The target was a ribbon-helix-helix domain-containing protein.

Target sequence: MRGIDGNARHRQGVGSPRVDPFRRDFDMAQAGPVSRSVRLNGFATCLRLEVVYWRILERIAQANRCSVSAVLSYVDREVHLRHGGVRNFSGLVRVICVTWLQEARDVH

Starting nanobody, numbered sequentially along the chain: QLQLVESGGGLVQAGGSMRLSCAASGSTFGFAMGWHRQAPGKQRELVAAINIGGTNYDDSVKGRFTISRDNTKNTVYLQMNSLKVEDTAVYYCARSFLGASRPRYWGQGTQVTVSS

Every structure and every effect on binding described here was computed rather than measured.

## Mutant 1: G30T+S101Q+R102G

In CDR1, the backbone of Gly30 hydrogen-bonded to target Tyr74. In CDR3, Ser101 grazed target Ala104, and Arg102 formed a salt bridge with target Asp106. Predicted affinity decreased sharply, so the starting design remained the current lead. The mutant could not be placed reliably on the target, leaving no contacts to explain the loss.

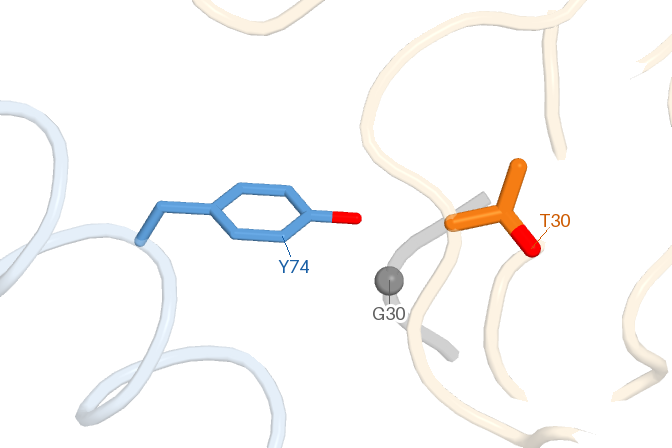
G30T beside target Tyr74, with the old side chain in gray, the new one in orange and the target in blue. The close-ups each come from a single predicted structure, whose polar contacts are dashed; some don't hold up in repeat predictions, and the text doesn't count them.

## Mutant 2: L98Y+A100V

Leu98 in CDR3 lay against target Tyr74, its backbone hydrogen-bonded to target Asn64 and Trp100. Binder Ala100 rested on a target helix at Trp100, Glu103 and Ala104. The mutant ranked far worse and had no dependable binding geometry. Both replacements added bulk, so crowding was plausible at either position.

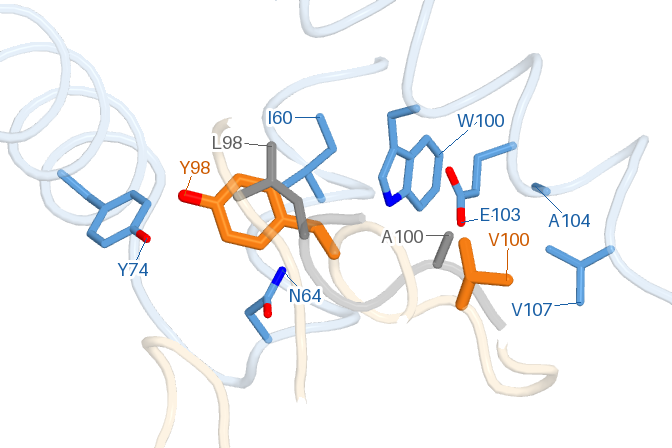
L98Y+A100V among target residues including Asn64, Tyr74, Trp100 and Glu103.

## Mutant 3: R102P

This mutation replaced only the arginine paired with target Asp106. Predicted binding was much stronger, and the mutant became the current lead. Pro102 merely brushed target Glu103, Ala104 and Arg105, so direct contacts did not explain the gain. Perhaps accommodating the long arginine had cost more than its salt bridge returned.

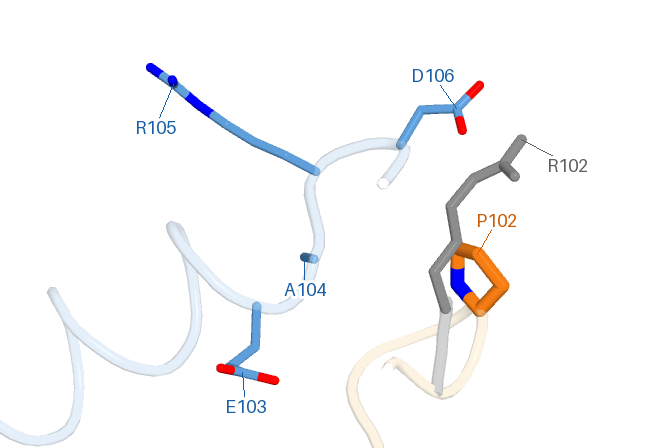
R102P near target Glu103, Ala104, Arg105 and Asp106.

## Mutant 4: A32P+N51F

Ala32 in CDR1 had no lasting target contact, while Asn51 in CDR2 leaned on target Asn64. The modelled interface improved, and both mutations were carried forward.

Phe51 lay against target Asn64 and Arg65, whereas Pro32 only skimmed that asparagine. CDR1 also adjusted: Thr28 moved its side-chain hydrogen bond from target Arg82 to His83, Phe29 traded target Arg82 for Val75, and the Phe31 backbone bonded to target Tyr74. The broad aromatic ring, a proline-stiffened loop, or both may have helped.

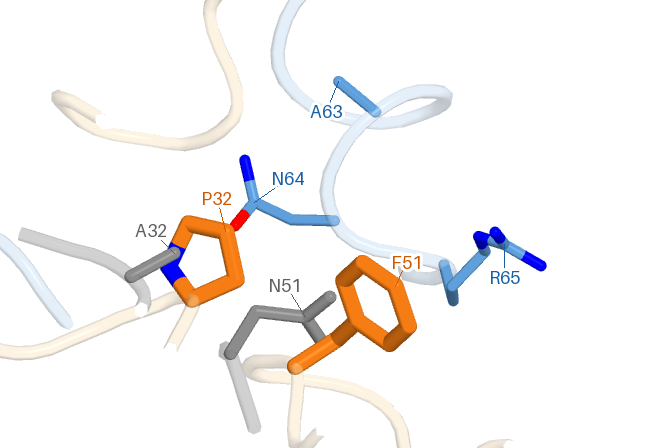
A32P+N51F beside target Ala63, Asn64 and Arg65.

## Mutant 5: F31W+L98R

Binder Phe31 and Leu98 both pressed against target Tyr74. This pair came out far behind in the prediction. The nanobody shifted, and although Trp31 still engaged the tyrosine, Arg98 made no persistent contact. A charged side chain probably suited leucine's largely nonpolar site poorly, though the tryptophan could have contributed.

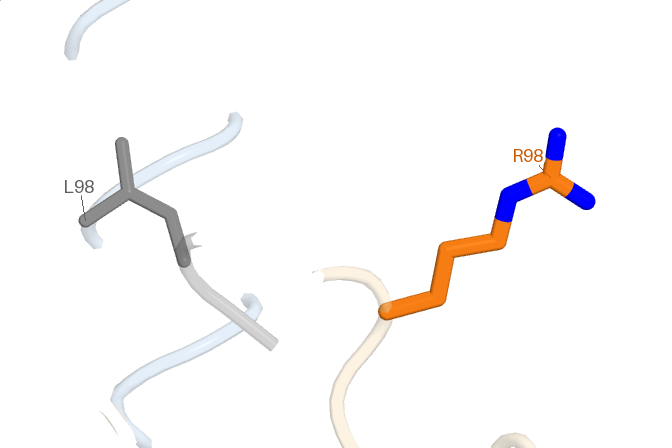
L98R, with the earlier binder superimposed on the mutant's pose.

## Mutant 6: A100F

Binder Ala100 sat against target Trp100, Glu103 and Ala104. With phenylalanine there, predicted affinity decreased steeply. The ring reached the same residues, but binder Gly30 and Phe31 lost their backbone hydrogen bonds to target Tyr74. This suggested that extra bulk in CDR3 could disturb the seating of CDR1.

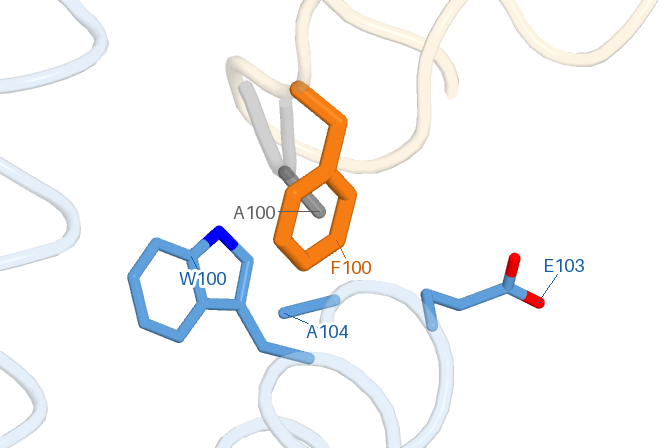
A100F with target Trp100, Glu103 and Ala104.

## Mutant 7: L98M+P102G+R104P

In the current lead, Leu98 bridged target Asn64, Tyr74 and Trp100, Pro102 touched target Val107, and Arg104 formed a salt bridge with target Glu103. The modelled interface deteriorated badly. In an altered pose, Met98 met target Arg59 and Trp100 without leucine's backbone hydrogen bonds, while Gly102 and Pro104 had no stable partners. Losing the leucine's fit or the salt bridge could each have mattered.

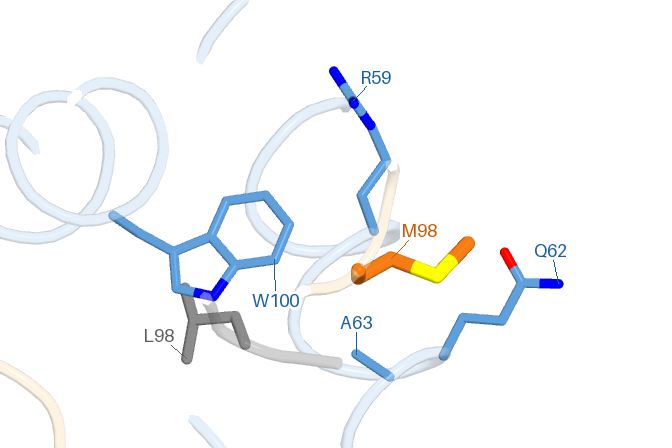
L98M near target Arg59, Gln62, Ala63 and Trp100, with the earlier binder superimposed.

## Mutant 8: A100F+S101Q

Binder Ala100 nestled against the target helix bearing Ala104, which binder Ser101 touched only lightly. Predicted binding was much weaker. Phe100 held no steady contact, Gln101 just reached target Val107, and binder Phe31 lost its backbone bond to target Tyr74. Since A100F had been harmful alone, the glutamine's effect remained unclear.

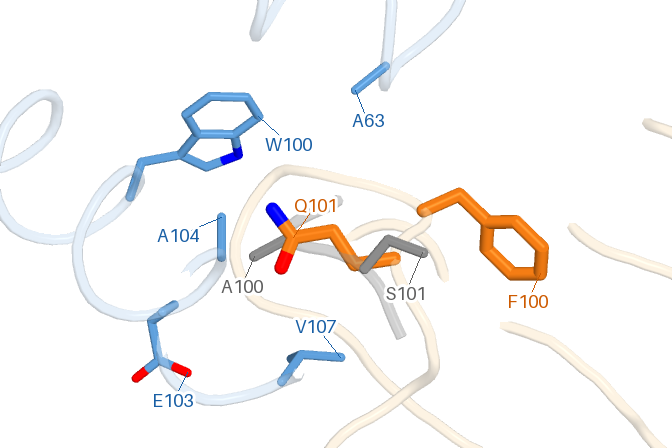
A100F+S101Q near target Trp100, Glu103, Ala104 and Val107, with the earlier binder superimposed.

## Mutant 9: T28W+A100L+S101D

Binder Thr28 hydrogen-bonded to target His83 and, through the backbone, to Arg82, while binder Ala100 and Ser101 adjoined target Ala104. The combination ranked far worse. Trp28 lay against target Arg82 without those bonds, Leu100 kept alanine's partners, and Asp101 found none. Binder Phe97 also left target Ile96. Lost hydrogen bonding and added bulk were both plausible causes.

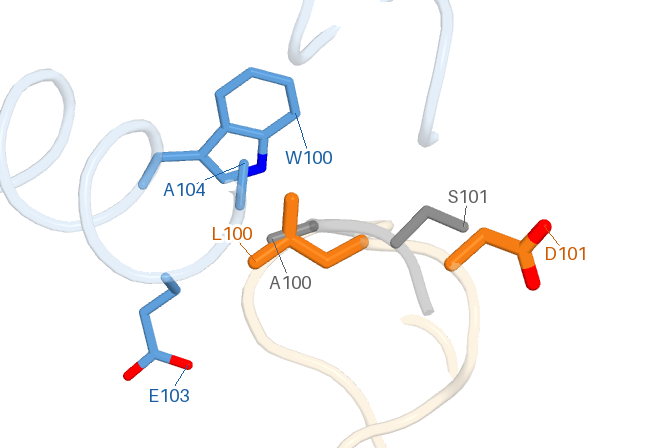
A100L+S101D beside target Trp100, Glu103 and Ala104.

## Mutant 10: L98I

Binder Leu98, which lay against target Tyr74, was exchanged for its isomer. Predicted affinity decreased greatly. Ile98 retained that contact and the backbone bonds to target Asn64 and Trp100, and even added target Ile60. However, binder Phe31 lost its backbone bond to target Tyr74, and Pro102 parted from target Val107. Isoleucine branches closer to the backbone, which may have nudged the surrounding loops out of place.

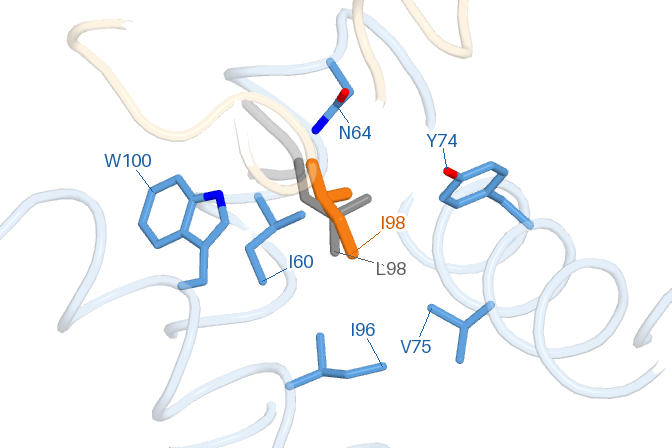
L98I among target residues including Ile60, Asn64, Tyr74 and Trp100.

## Mutant 11: A100M+R104Y

Binder Ala100 and Arg104 both contacted target Glu103, the arginine through a salt bridge. The prediction put this mutant far behind, with no trustworthy placement on the target. Enlarging the alanine and removing the positive charge might each have spoiled the fit to that helix.

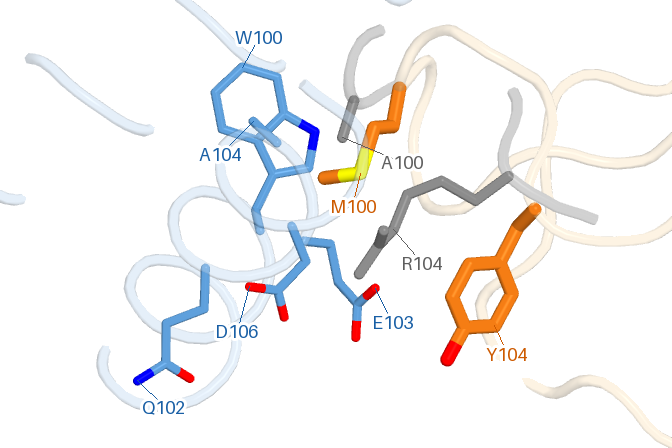
A100M+R104Y near target Trp100, Gln102, Glu103, Ala104 and Asp106.

## Mutant 12: G30T+N56D+P102G

Binder Gly30 bonded through its backbone to target Tyr74, Asn56 in CDR2 grazed target Arg65, and Pro102 rested on target Val107. Predicted affinity increased, making this the current lead.

Asp56 formed a salt bridge with target Arg65, Thr30 preserved the backbone bond, and Gly102 made no lasting contact. Framework Asn71 gained a backbone bond to target Arg82, which no longer sat near the like-charged binder Arg69. Better charge pairing may have outweighed the loss of binder Phe31's bond to target Tyr74 and Phe97's contact with target Ile96, though no mutation was isolated. Thr30 and Gly102 had also appeared in mutant 1, so that setback may have reflected S101Q or the different background.

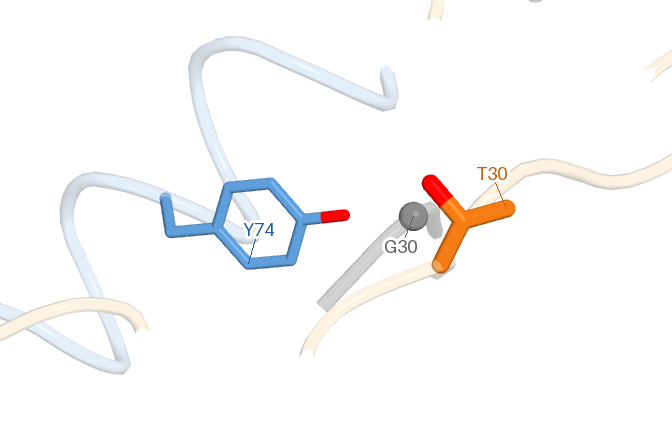
G30T next to target Tyr74.

## Mutant 13: G99N

Gly99 in CDR3 lightly touched target Ala63, Asn64 and Trp100. The modelled interface deteriorated severely. Asn99 found no steady partner, and the nanobody moved, drawing its Phe29 from target Val75 and Glu78 toward Ile60 and Trp100. Glycine's small size or backbone freedom probably mattered more than its faint contacts implied.

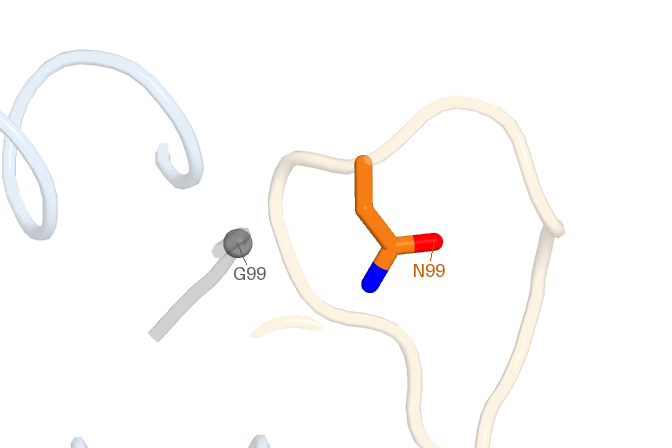
G99N, with the earlier binder superimposed on the mutant's pose.

## Mutant 14: F29V+L98S+G99T

Binder Phe29 fitted among target Tyr74, Val75, Glu78 and Ile96, while binder Leu98 and Gly99 adjoined target Asn64 and Trp100. The triple mutant ranked much worse. The nanobody repositioned, with Val29 retaining only target Ile96, and Ser98 brushing target Ala63 while Thr99 pressed against it. Shrinking the hydrophobic side chains and replacing the glycine could all have contributed.

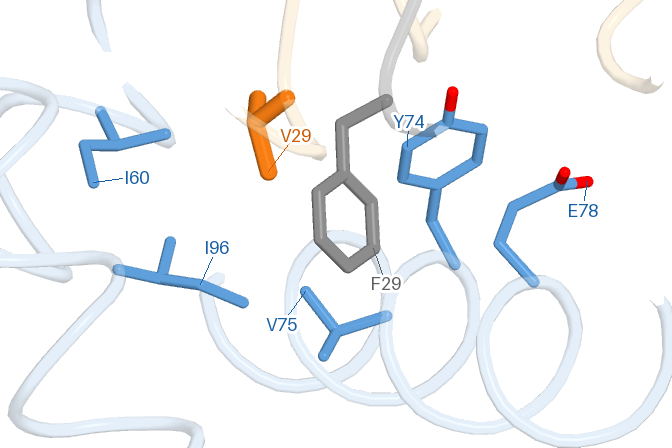
F29V with target Ile60, Tyr74, Val75, Glu78 and Ile96.

## Mutant 15: F31Y+F51L

Binder Phe31 contacted target Tyr74, and Phe51 covered target Asn64 and Arg65. Predicted binding became far weaker. Both replacements kept those partners, so local contacts did not explain the result. Framework Asn71, Thr72 and Asn74 lost their hydrogen bonds to target Arg82, suggesting an effect transmitted across the interface.

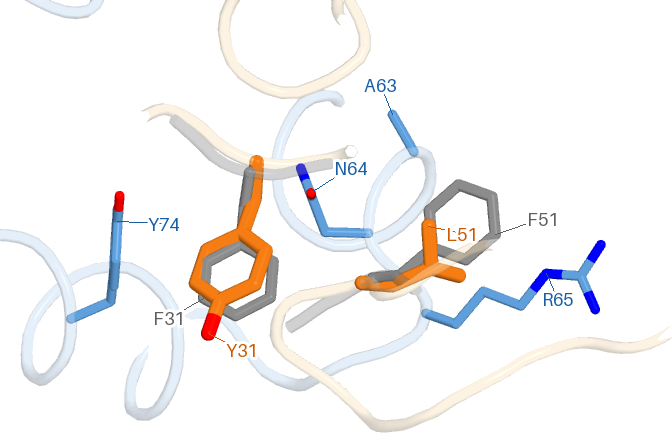
F31Y+F51L near target Ala63, Asn64, Arg65 and Tyr74.

## Mutant 16: F29G+A100S

Binder Phe29 spanned the target patch around Val75 and Ile96, and binder Ala100 abutted target Trp100. This mutant came out far behind in the prediction. Gly29 offered only a backbone bond to target Tyr74, Ser100 disengaged, and binder Thr28 and Thr30 lost their bonds to target His83 and Tyr74. Reduced nonpolar contact at either site probably loosened the fit.

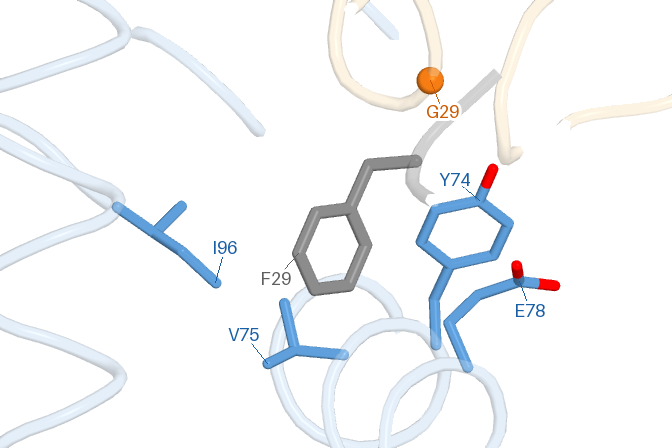
F29G with target Tyr74, Val75, Glu78 and Ile96.

## What the predictions favored

Mutant 12 was the best design, with much stronger predicted binding than the start, from which it differed by G30T+A32P+N51F+N56D+R102G.

Final sequence: QLQLVESGGGLVQAGGSMRLSCAASGSTFTFPMGWHRQAPGKQRELVAAIFIGGTDYDDSVKGRFTISRDNTKNTVYLQMNSLKVEDTAVYYCARSFLGASGPRYWGQGTQVTVSS

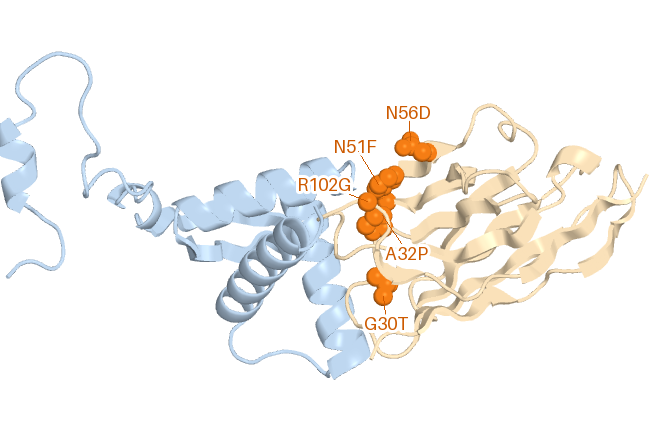
The final complex, with the target in pale blue, the binder in pale orange and side chains differing from the start as orange spheres.

The predictions favored a hydrophobic center, with binder Phe29, Phe31, Ile52 and Leu98 around target Tyr74, and binder Phe97 and Ala100 against target Trp100. Binder Phe51 and the Gly53 backbone held target Asn64. At the edges, the favored design matched charges, placing Asp56 opposite target Arg65 and Arg104 opposite target Glu103, while Thr28 and the framework supplied hydrogen bonds to target His83 and Arg82.

CDR3 fared best with leucine at 98, glycine at 99 and alanine at 100, and it did not need arginine at 102. The clearest changes to avoid, each tested alone, were isoleucine at 98, asparagine at 99 and a bulky ring at 100. Shrinking binder Phe29 or replacing Arg104 was also disfavored, though these were tested only alongside other mutations.